# Reading a nanobody interface with a HicA family toxin

The target is a type II toxin-antitoxin system HicA family toxin: MKKTAQLTLLETAIKELGYTLRYEKGNFLGGECRLHENRVVVVNRFLPLEGKIHTLSKVIRQLNPPGLSKEIAAIIDNQVSEGLFSSPEN

The starting binder is a nanobody: QVQLQESGGGLVQPGGSLRLSCAASGFPVRTKSMGWFRQAPGKEREFVAASNYVLNRTNYADSVKGRFTISTDNAKNTVYLQMNSLNSGDTAVYYCAARDPGKRLSRSAEDYDYWGQGTQVTVSS

Modelled complex:
Amino acid sequence: MKKTAQLTLLETAIKELGYTLRYEKGNFLGGECRLHENRVVVVNRFLPLEGKIHTLSKVIRQLNPPGLSKEIAAIIDNQVSEGLFSSPEN
Amino acid sequence: QVQLQESGGGLVQPGGSLRLSCAASGFPVRTKSMGWFRQAPGKEREFVAASNYVLNRTNYADSVKGRFTISTDNAKNTVYLQMNSLNSGDTAVYYCAARDPGKRLSRSAEDYDYWGQGTQVTVSS
């Protein structure tokens, strides 16, 4: 699956979980996104494609929703593995 | 261009089965909430079933629960409605519908942005 398609699925999952997703510039206090109590996910708009995929995967893991599709689960699991074994060249 | 095209309707005897197809173009079906509605003559369009692929959730009208199954074939970009144990109350034009992602599965036709032209299902003796 192309990375753009992976990002689209993660964005779809966030929205279907009842969250508003926004990409904004601003201060993220050393993080990549903010999760607001009023169901808003704000992601640093300047993240590269892979960074957005990693960030939204982390958000979905934190939400820990039941019953995700196998495709979404695989994307998220791959990000956990990449996070543990990321190339030092990044 | 988003397009939805239903097929598979027809005439069937009571107790019979039928599978409706909804072929989508212009978007991957897994990225929207997909639904089936039906409209009998002289009645308002009513909810039948909906699915949310990414959350692996489905919702059915009470009148069809246990008899109808909504499913998705991502390779064909098609949504199905398997209809079993059909009765005369199931006679209607069936519509496929899609909505952009939202907070939950919707049973309200007003929440769906895209519609097919419908396929007639007739259950007769």

The site combines a helical stretch of the target, including L9, T12, A13, K15, E16 and L17, with the loop from P65 to S69 and the helical residues E71 and I72 just beyond it. Numbering is sequential along each chain, with no antibody scheme.

At the start, binder R30 in CDR1 lies against target L9 and forms a salt bridge with E71. CDR2 residues 52 to 55 span the helix and loop, while P101 in CDR3 rests on target T12, K15 and E16. Each step makes one substitution in the template, the best design so far. All structures and effects on binding described here are computed predictions, not measurements.

## 1. K103R

K103R in CDR3 leaves the ranking about level and is not kept. Lysine only grazes target E16, and arginine grazes K15 and E16, so one positive side chain replaces another at the fringe of the interface.

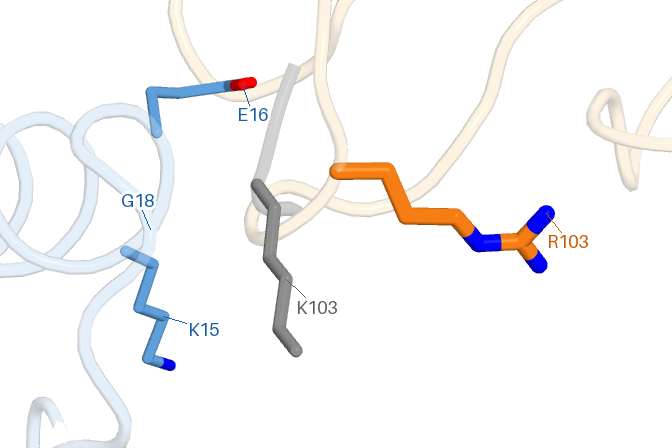
K103R, with the old side chain in gray, the new one in orange, and target K15, E16 and G18 in blue. Here and below, any dashes link polar atoms that lie close in one sampled model; the description keeps to bonds found in a majority of the models.

## 2. P101R

P101R in CDR3 ranks far lower, so proline stays. Proline sits against target T12, K15 and E16, whereas the arginine variant cannot be placed reliably. A long, flexible, charged side chain may be a poor substitute for a compact ring against this helix.

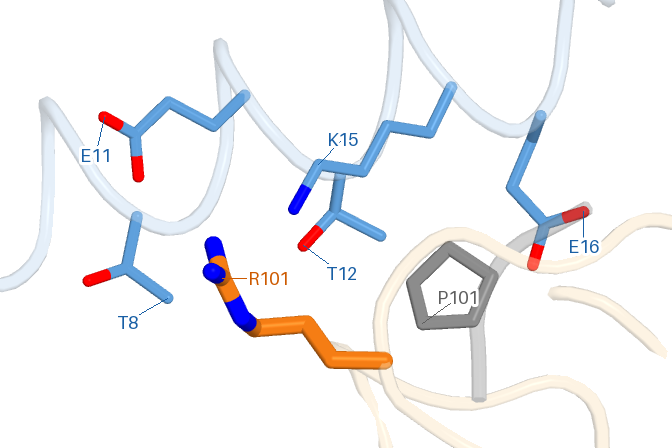
P101R laid onto the earlier design's pose, beside target T8, E11, T12, K15 and E16.

## 3. N52A

N52A in CDR2 is superior by the score and becomes the template. Alanine still touches target E16 but gives up asparagine's hydrogen bond to it. Binder S33 also loses its bond to E16, and P101 its contact with target T12.

In exchange, new hydrogen bonds join the binder's L55 backbone to E16, binder R57 to the E16 backbone, and binder N56 to the backbone of target G67. The smaller side chain probably lets CDR2 settle more closely.

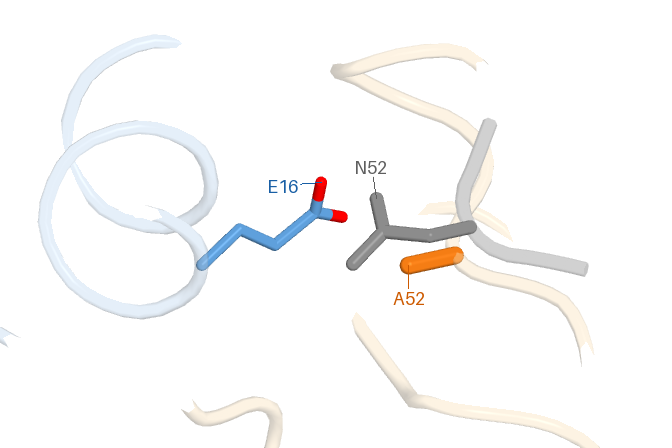
N52A beside target E16.

## 4. A52K

At the same position, A52K is expected to hurt, and alanine is retained. Lysine adds a salt bridge to target E16, and binder S33 and G102 gain hydrogen bonds to that residue, but those from L55 and R57 disappear. As with asparagine, a direct polar contact seems worth less here than room for the loop.

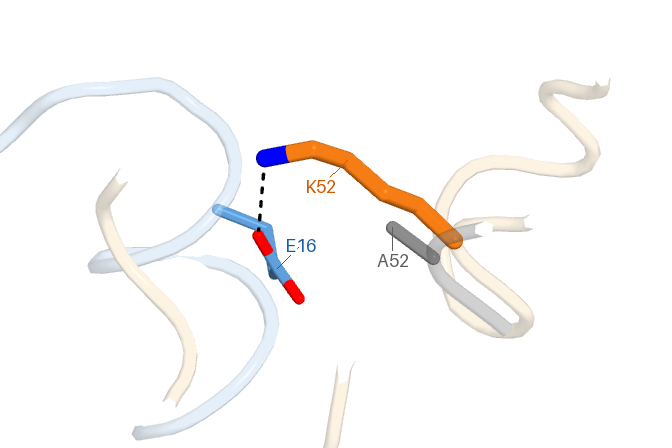
A52K beside target E16.

## 5. V54R

V54R in CDR2 is far inferior by the score and is dropped. Valine nestles among target T12, A13 and I72 while its backbone hydrogen-bonds to E16 and S69. No dependable pose emerges with arginine, which is probably too long and too polar for this niche.

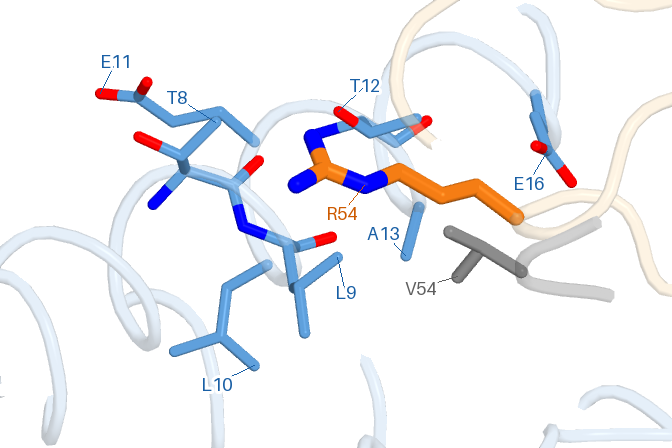
V54R laid onto the earlier design's pose, with target T8 through A13 and E16.

## 6. L55W

With L55W in CDR2, the design ranks far lower, and the template stands. Leucine lies against target E16, L17 and L68, but the tryptophan variant has no trustworthy placement. Its bulky ring may not fit between helix and loop.

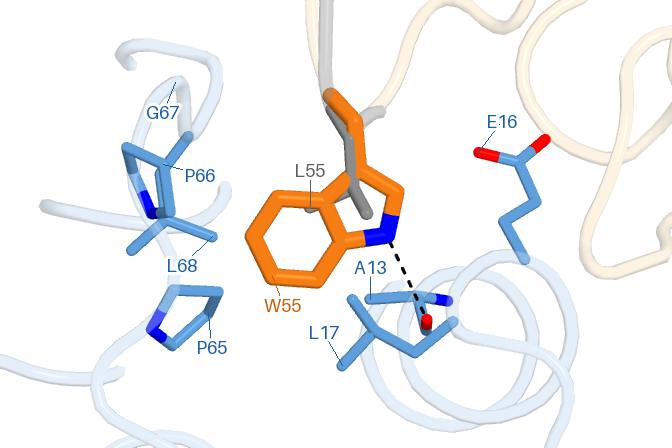
L55W among target A13, E16, L17 and P65 through L68.

## 7. P101G

P101G is inferior by the score and is not adopted. Proline's packing against target K15 dwindles to a glancing touch. Binder L55 and R57 also lose hydrogen bonds to target E16, and binder R104 nears the similarly charged target R39. Glycine's flexibility may unsettle contacts well beyond its own position.

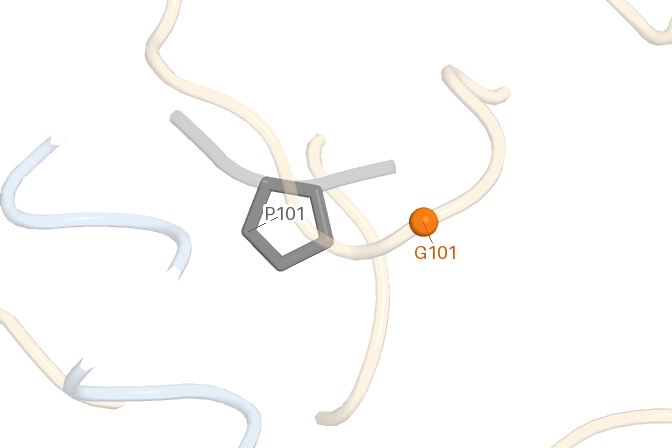
P101G with the old binder laid onto the new pose and no target residue near enough to draw.

## 8. L55S

L55S is expected neither to help nor to hurt, so leucine remains. Serine loses the packing against target E16, L17 and L68, but keeps the backbone hydrogen bond to E16 and adds one from its side chain. The polar contact may offset the lost packing, and the position appears to tolerate shrinking better than growing.

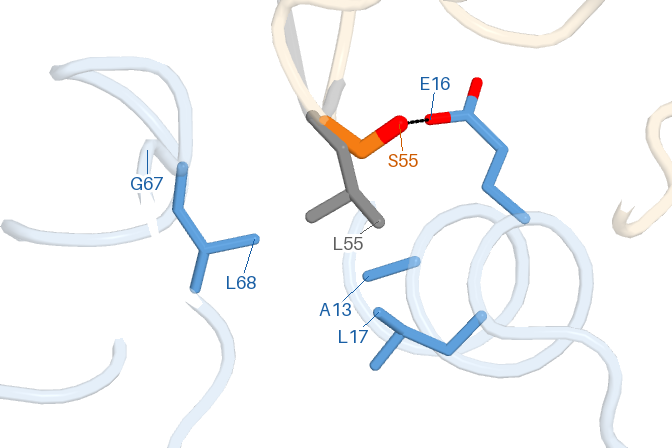
L55S with target A13, E16, L17, G67 and L68.

## 9. V54I

V54I ranks about level with the template, which is unchanged. Isoleucine preserves valine's backbone bonds and its contacts with target T12, A13 and I72, and also leans on E16. Both residues are branched and hydrophobic, which likely explains why this substitution fits where arginine does not.

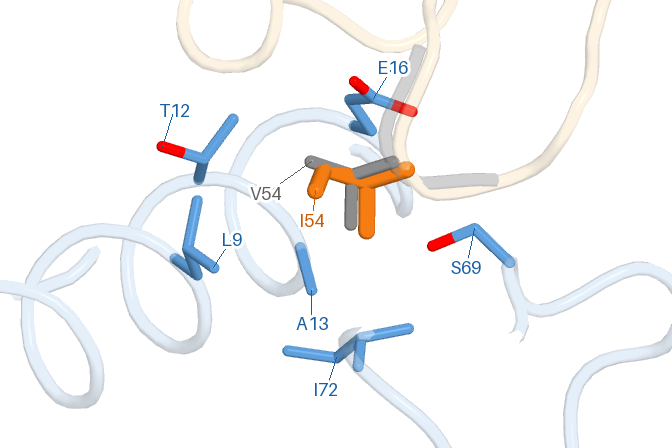
V54I among target L9, T12, A13, E16, S69 and I72.

## 10. V54G

V54G is expected to hurt badly and is discarded. Glycine has no side chain to fill the space among target T12, A13 and I72, and the variant's pose is uncertain. Backbone hydrogen bonding alone seems unable to hold this part of CDR2 in place.

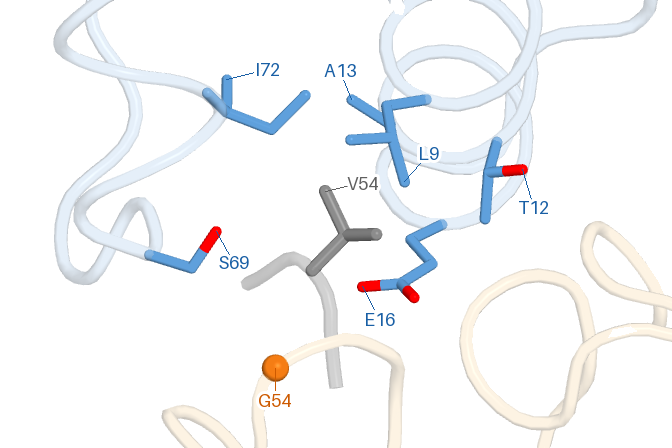
V54G laid onto the earlier design's pose, with target L9, T12, A13, E16, S69 and I72.

## 11. G102Y

G102Y in CDR3 makes little difference to the score and is not carried forward. Like glycine, tyrosine only brushes target K15 and E16, so its ring finds little use. Elsewhere, binder P101 regains target T12 while A52 loses touch with target E16, shifts that may cancel.

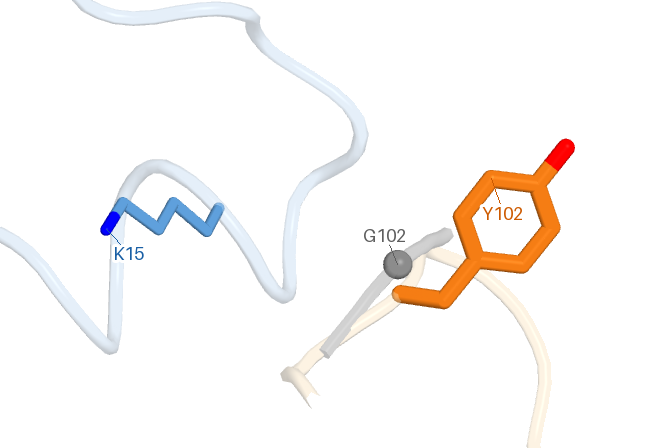
G102Y near target K15.

## 12. P101E

P101E ranks lower, leaving proline in place. Glutamate could in principle pair with target K15, which proline touches, yet it makes no lasting target contact. Binder A52 and L55 each lose an interaction with target E16, and K103 slips off target G18. With arginine, glycine and glutamate all inferior, proline's shape and rigidity look more important than charge.

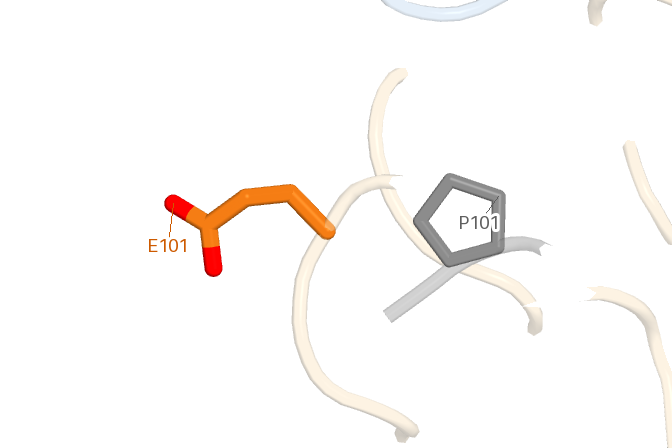
P101E with the old binder laid onto the new pose and no target residue within drawing range.

## 13. G102S

G102S is expected to help and joins N52A in the template. Serine, like glycine, merely skims target K15 and E16, but binder T31 now meets target T8, and P101 regains T12. The benefit may come indirectly through loop shape. Tyrosine also restores the T12 contact without ranking higher, so that contact alone is an unlikely explanation.

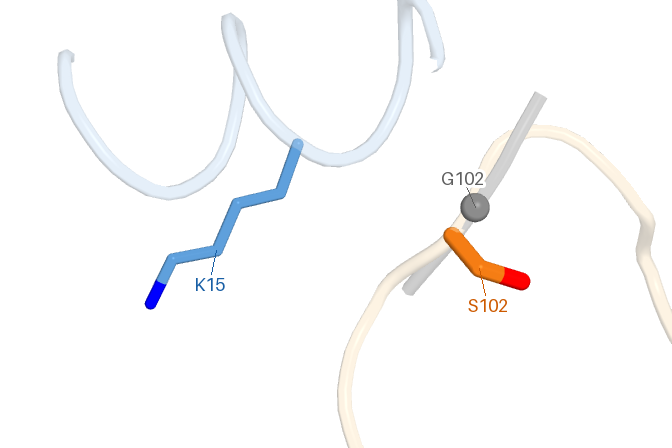
G102S near target K15.

## 14. K103R

On the updated template, K103R again ranks about the same, and lysine is kept. Arginine loses lysine's contact with target G18 and remains close to target R39. Exchanging one positive residue for another leaves that potential repulsion unresolved.

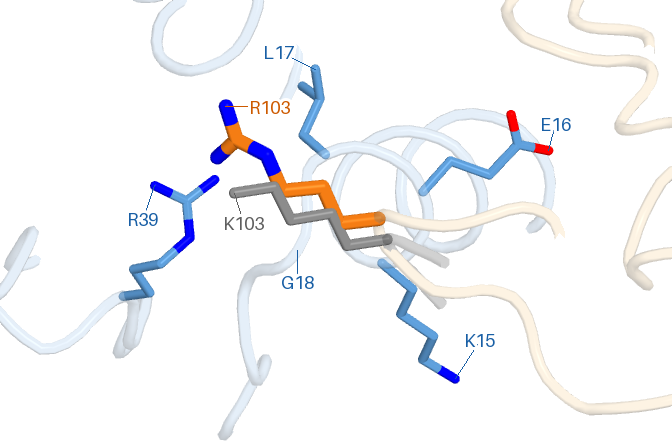
K103R with target K15 through G18 and R39.

## 15. S33I

S33I in CDR1 ranks higher and enters the template. Neither serine nor isoleucine touches the target consistently at this stage, so the contacts do not explain the gain. Isoleucine might support the neighboring binder loops, but that is conjecture.

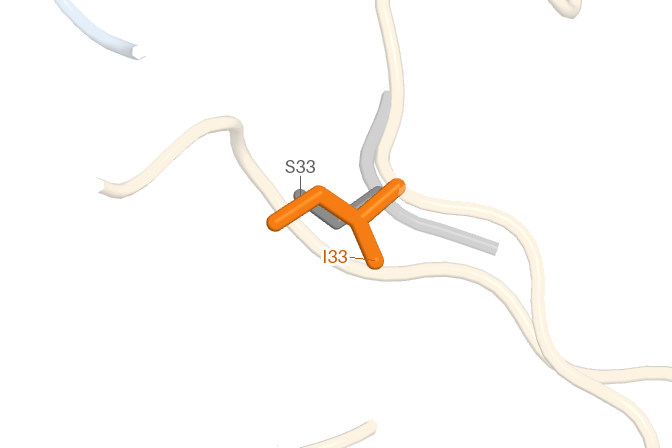
S33I, with no target residue close enough to be drawn.

## 16. Y53L

Y53L in CDR2 proves far inferior by the score, so tyrosine stays. Its ring lies against target S69 and E71, whereas leucine makes only faint contact with E16 and S69. A regained hydrogen bond from binder R57 to the E16 backbone does not compensate. This surface appears to suit a flat aromatic side chain.

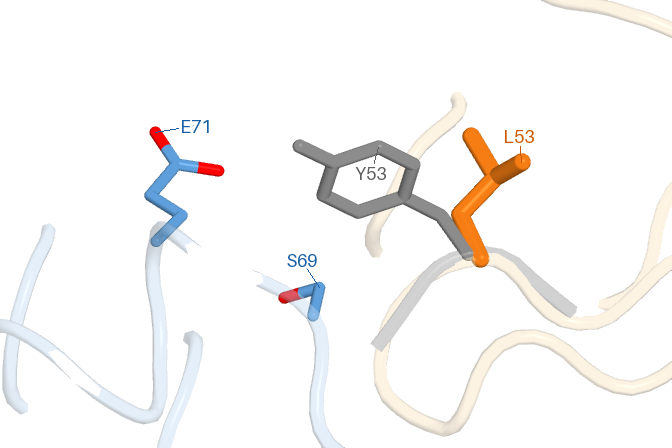
Y53L beside target S69 and E71.

## 17. V54S

V54S ranks far lower and is set aside. Serine keeps the contact with target A13 and the backbone bond to S69, and adds hydrogen bonds to E16, but no longer packs against T12. Together with the arginine, glycine and isoleucine results, this suggests that hydrophobic bulk of about valine's size matters more than extra hydrogen bonds.

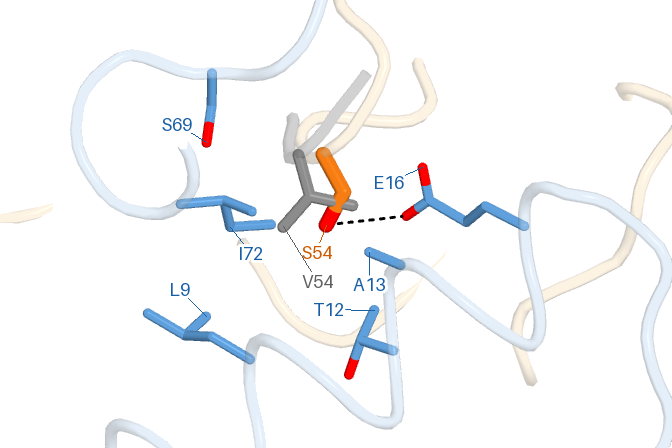
V54S among target L9, T12, A13, E16, S69 and I72.

## 18. Y53W

Y53W is expected to hurt and is not retained. Tryptophan covers target S69 and E71 just as tyrosine does, so the contacts leave the decline unexplained. The penalty is milder than leucine's, consistent with a larger ring being an imperfect stand-in.

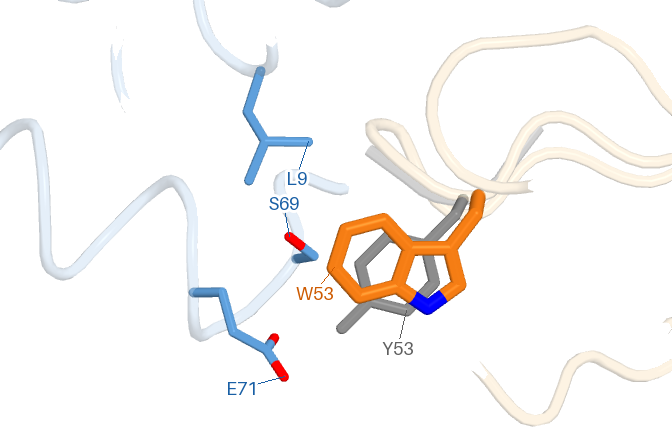
Y53W with target L9, S69 and E71.

## 19. Y53D

Y53D is inferior by the score, and the template keeps tyrosine. Aspartate gives up the packing against target S69 and E71 and puts a negative charge near E71, while binder N56 stops packing against target G67. Lost packing and repulsion are plausible causes, though they do not explain why leucine fares worse still.

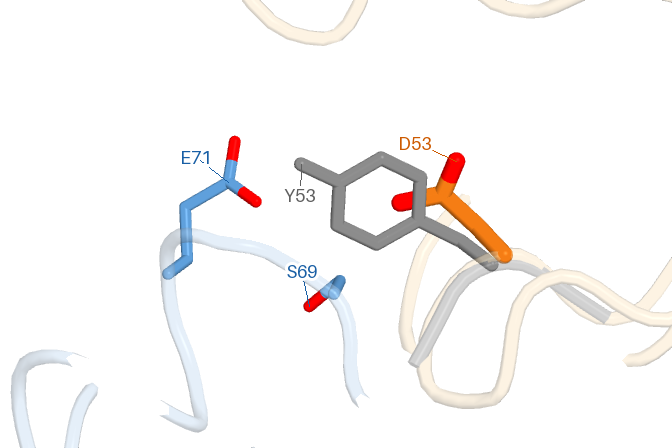
Y53D beside target S69 and E71.

## The resulting design

The best design overall carries S33I, N52A and G102S: QVQLQESGGGLVQPGGSLRLSCAASGFPVRTKIMGWFRQAPGKEREFVAASAYVLNRTNYADSVKGRFTISTDNAKNTVYLQMNSLNSGDTAVYYCAARDPSKRLSRSAEDYDYWGQGTQVTVSS

It ranks far higher than the starting nanobody, and its interface is predicted with moderate confidence.

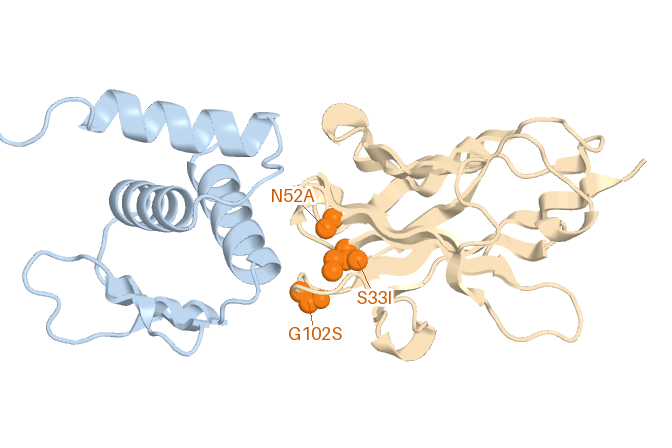
The whole final complex, with the target in pale blue, the binder in pale orange, and the side chains that differ from the start as orange spheres.

## What this target wants from a binder

The predictions favor an interface carried by binder Y53, V54 and P101. They prefer tyrosine at 53 against target S69 and E71, and proline at 101 against target T12 and K15. Position 54 calls for valine or isoleucine against target T12 and A13, with its backbone bonded to S69.

Around this core, binder R30 and R57 form salt bridges with target E71 and E16, respectively, and N56 bonds to the backbone of target G67 and L68, although none of these binder positions is tested by substitution. The predictions also favor alanine at 52, isoleucine at 33 and serine at 102, probably for indirect reasons. They accept leucine or serine at 55, and lysine or arginine at 103.

The substitutions to avoid are arginine, glycine or serine at 54, tryptophan at 55, longer polar residues at 52, and every tested replacement of Y53 or P101. An added hydrogen bond or salt bridge to target E16 is not by itself expected to strengthen binding, and a close fit appears to count for more.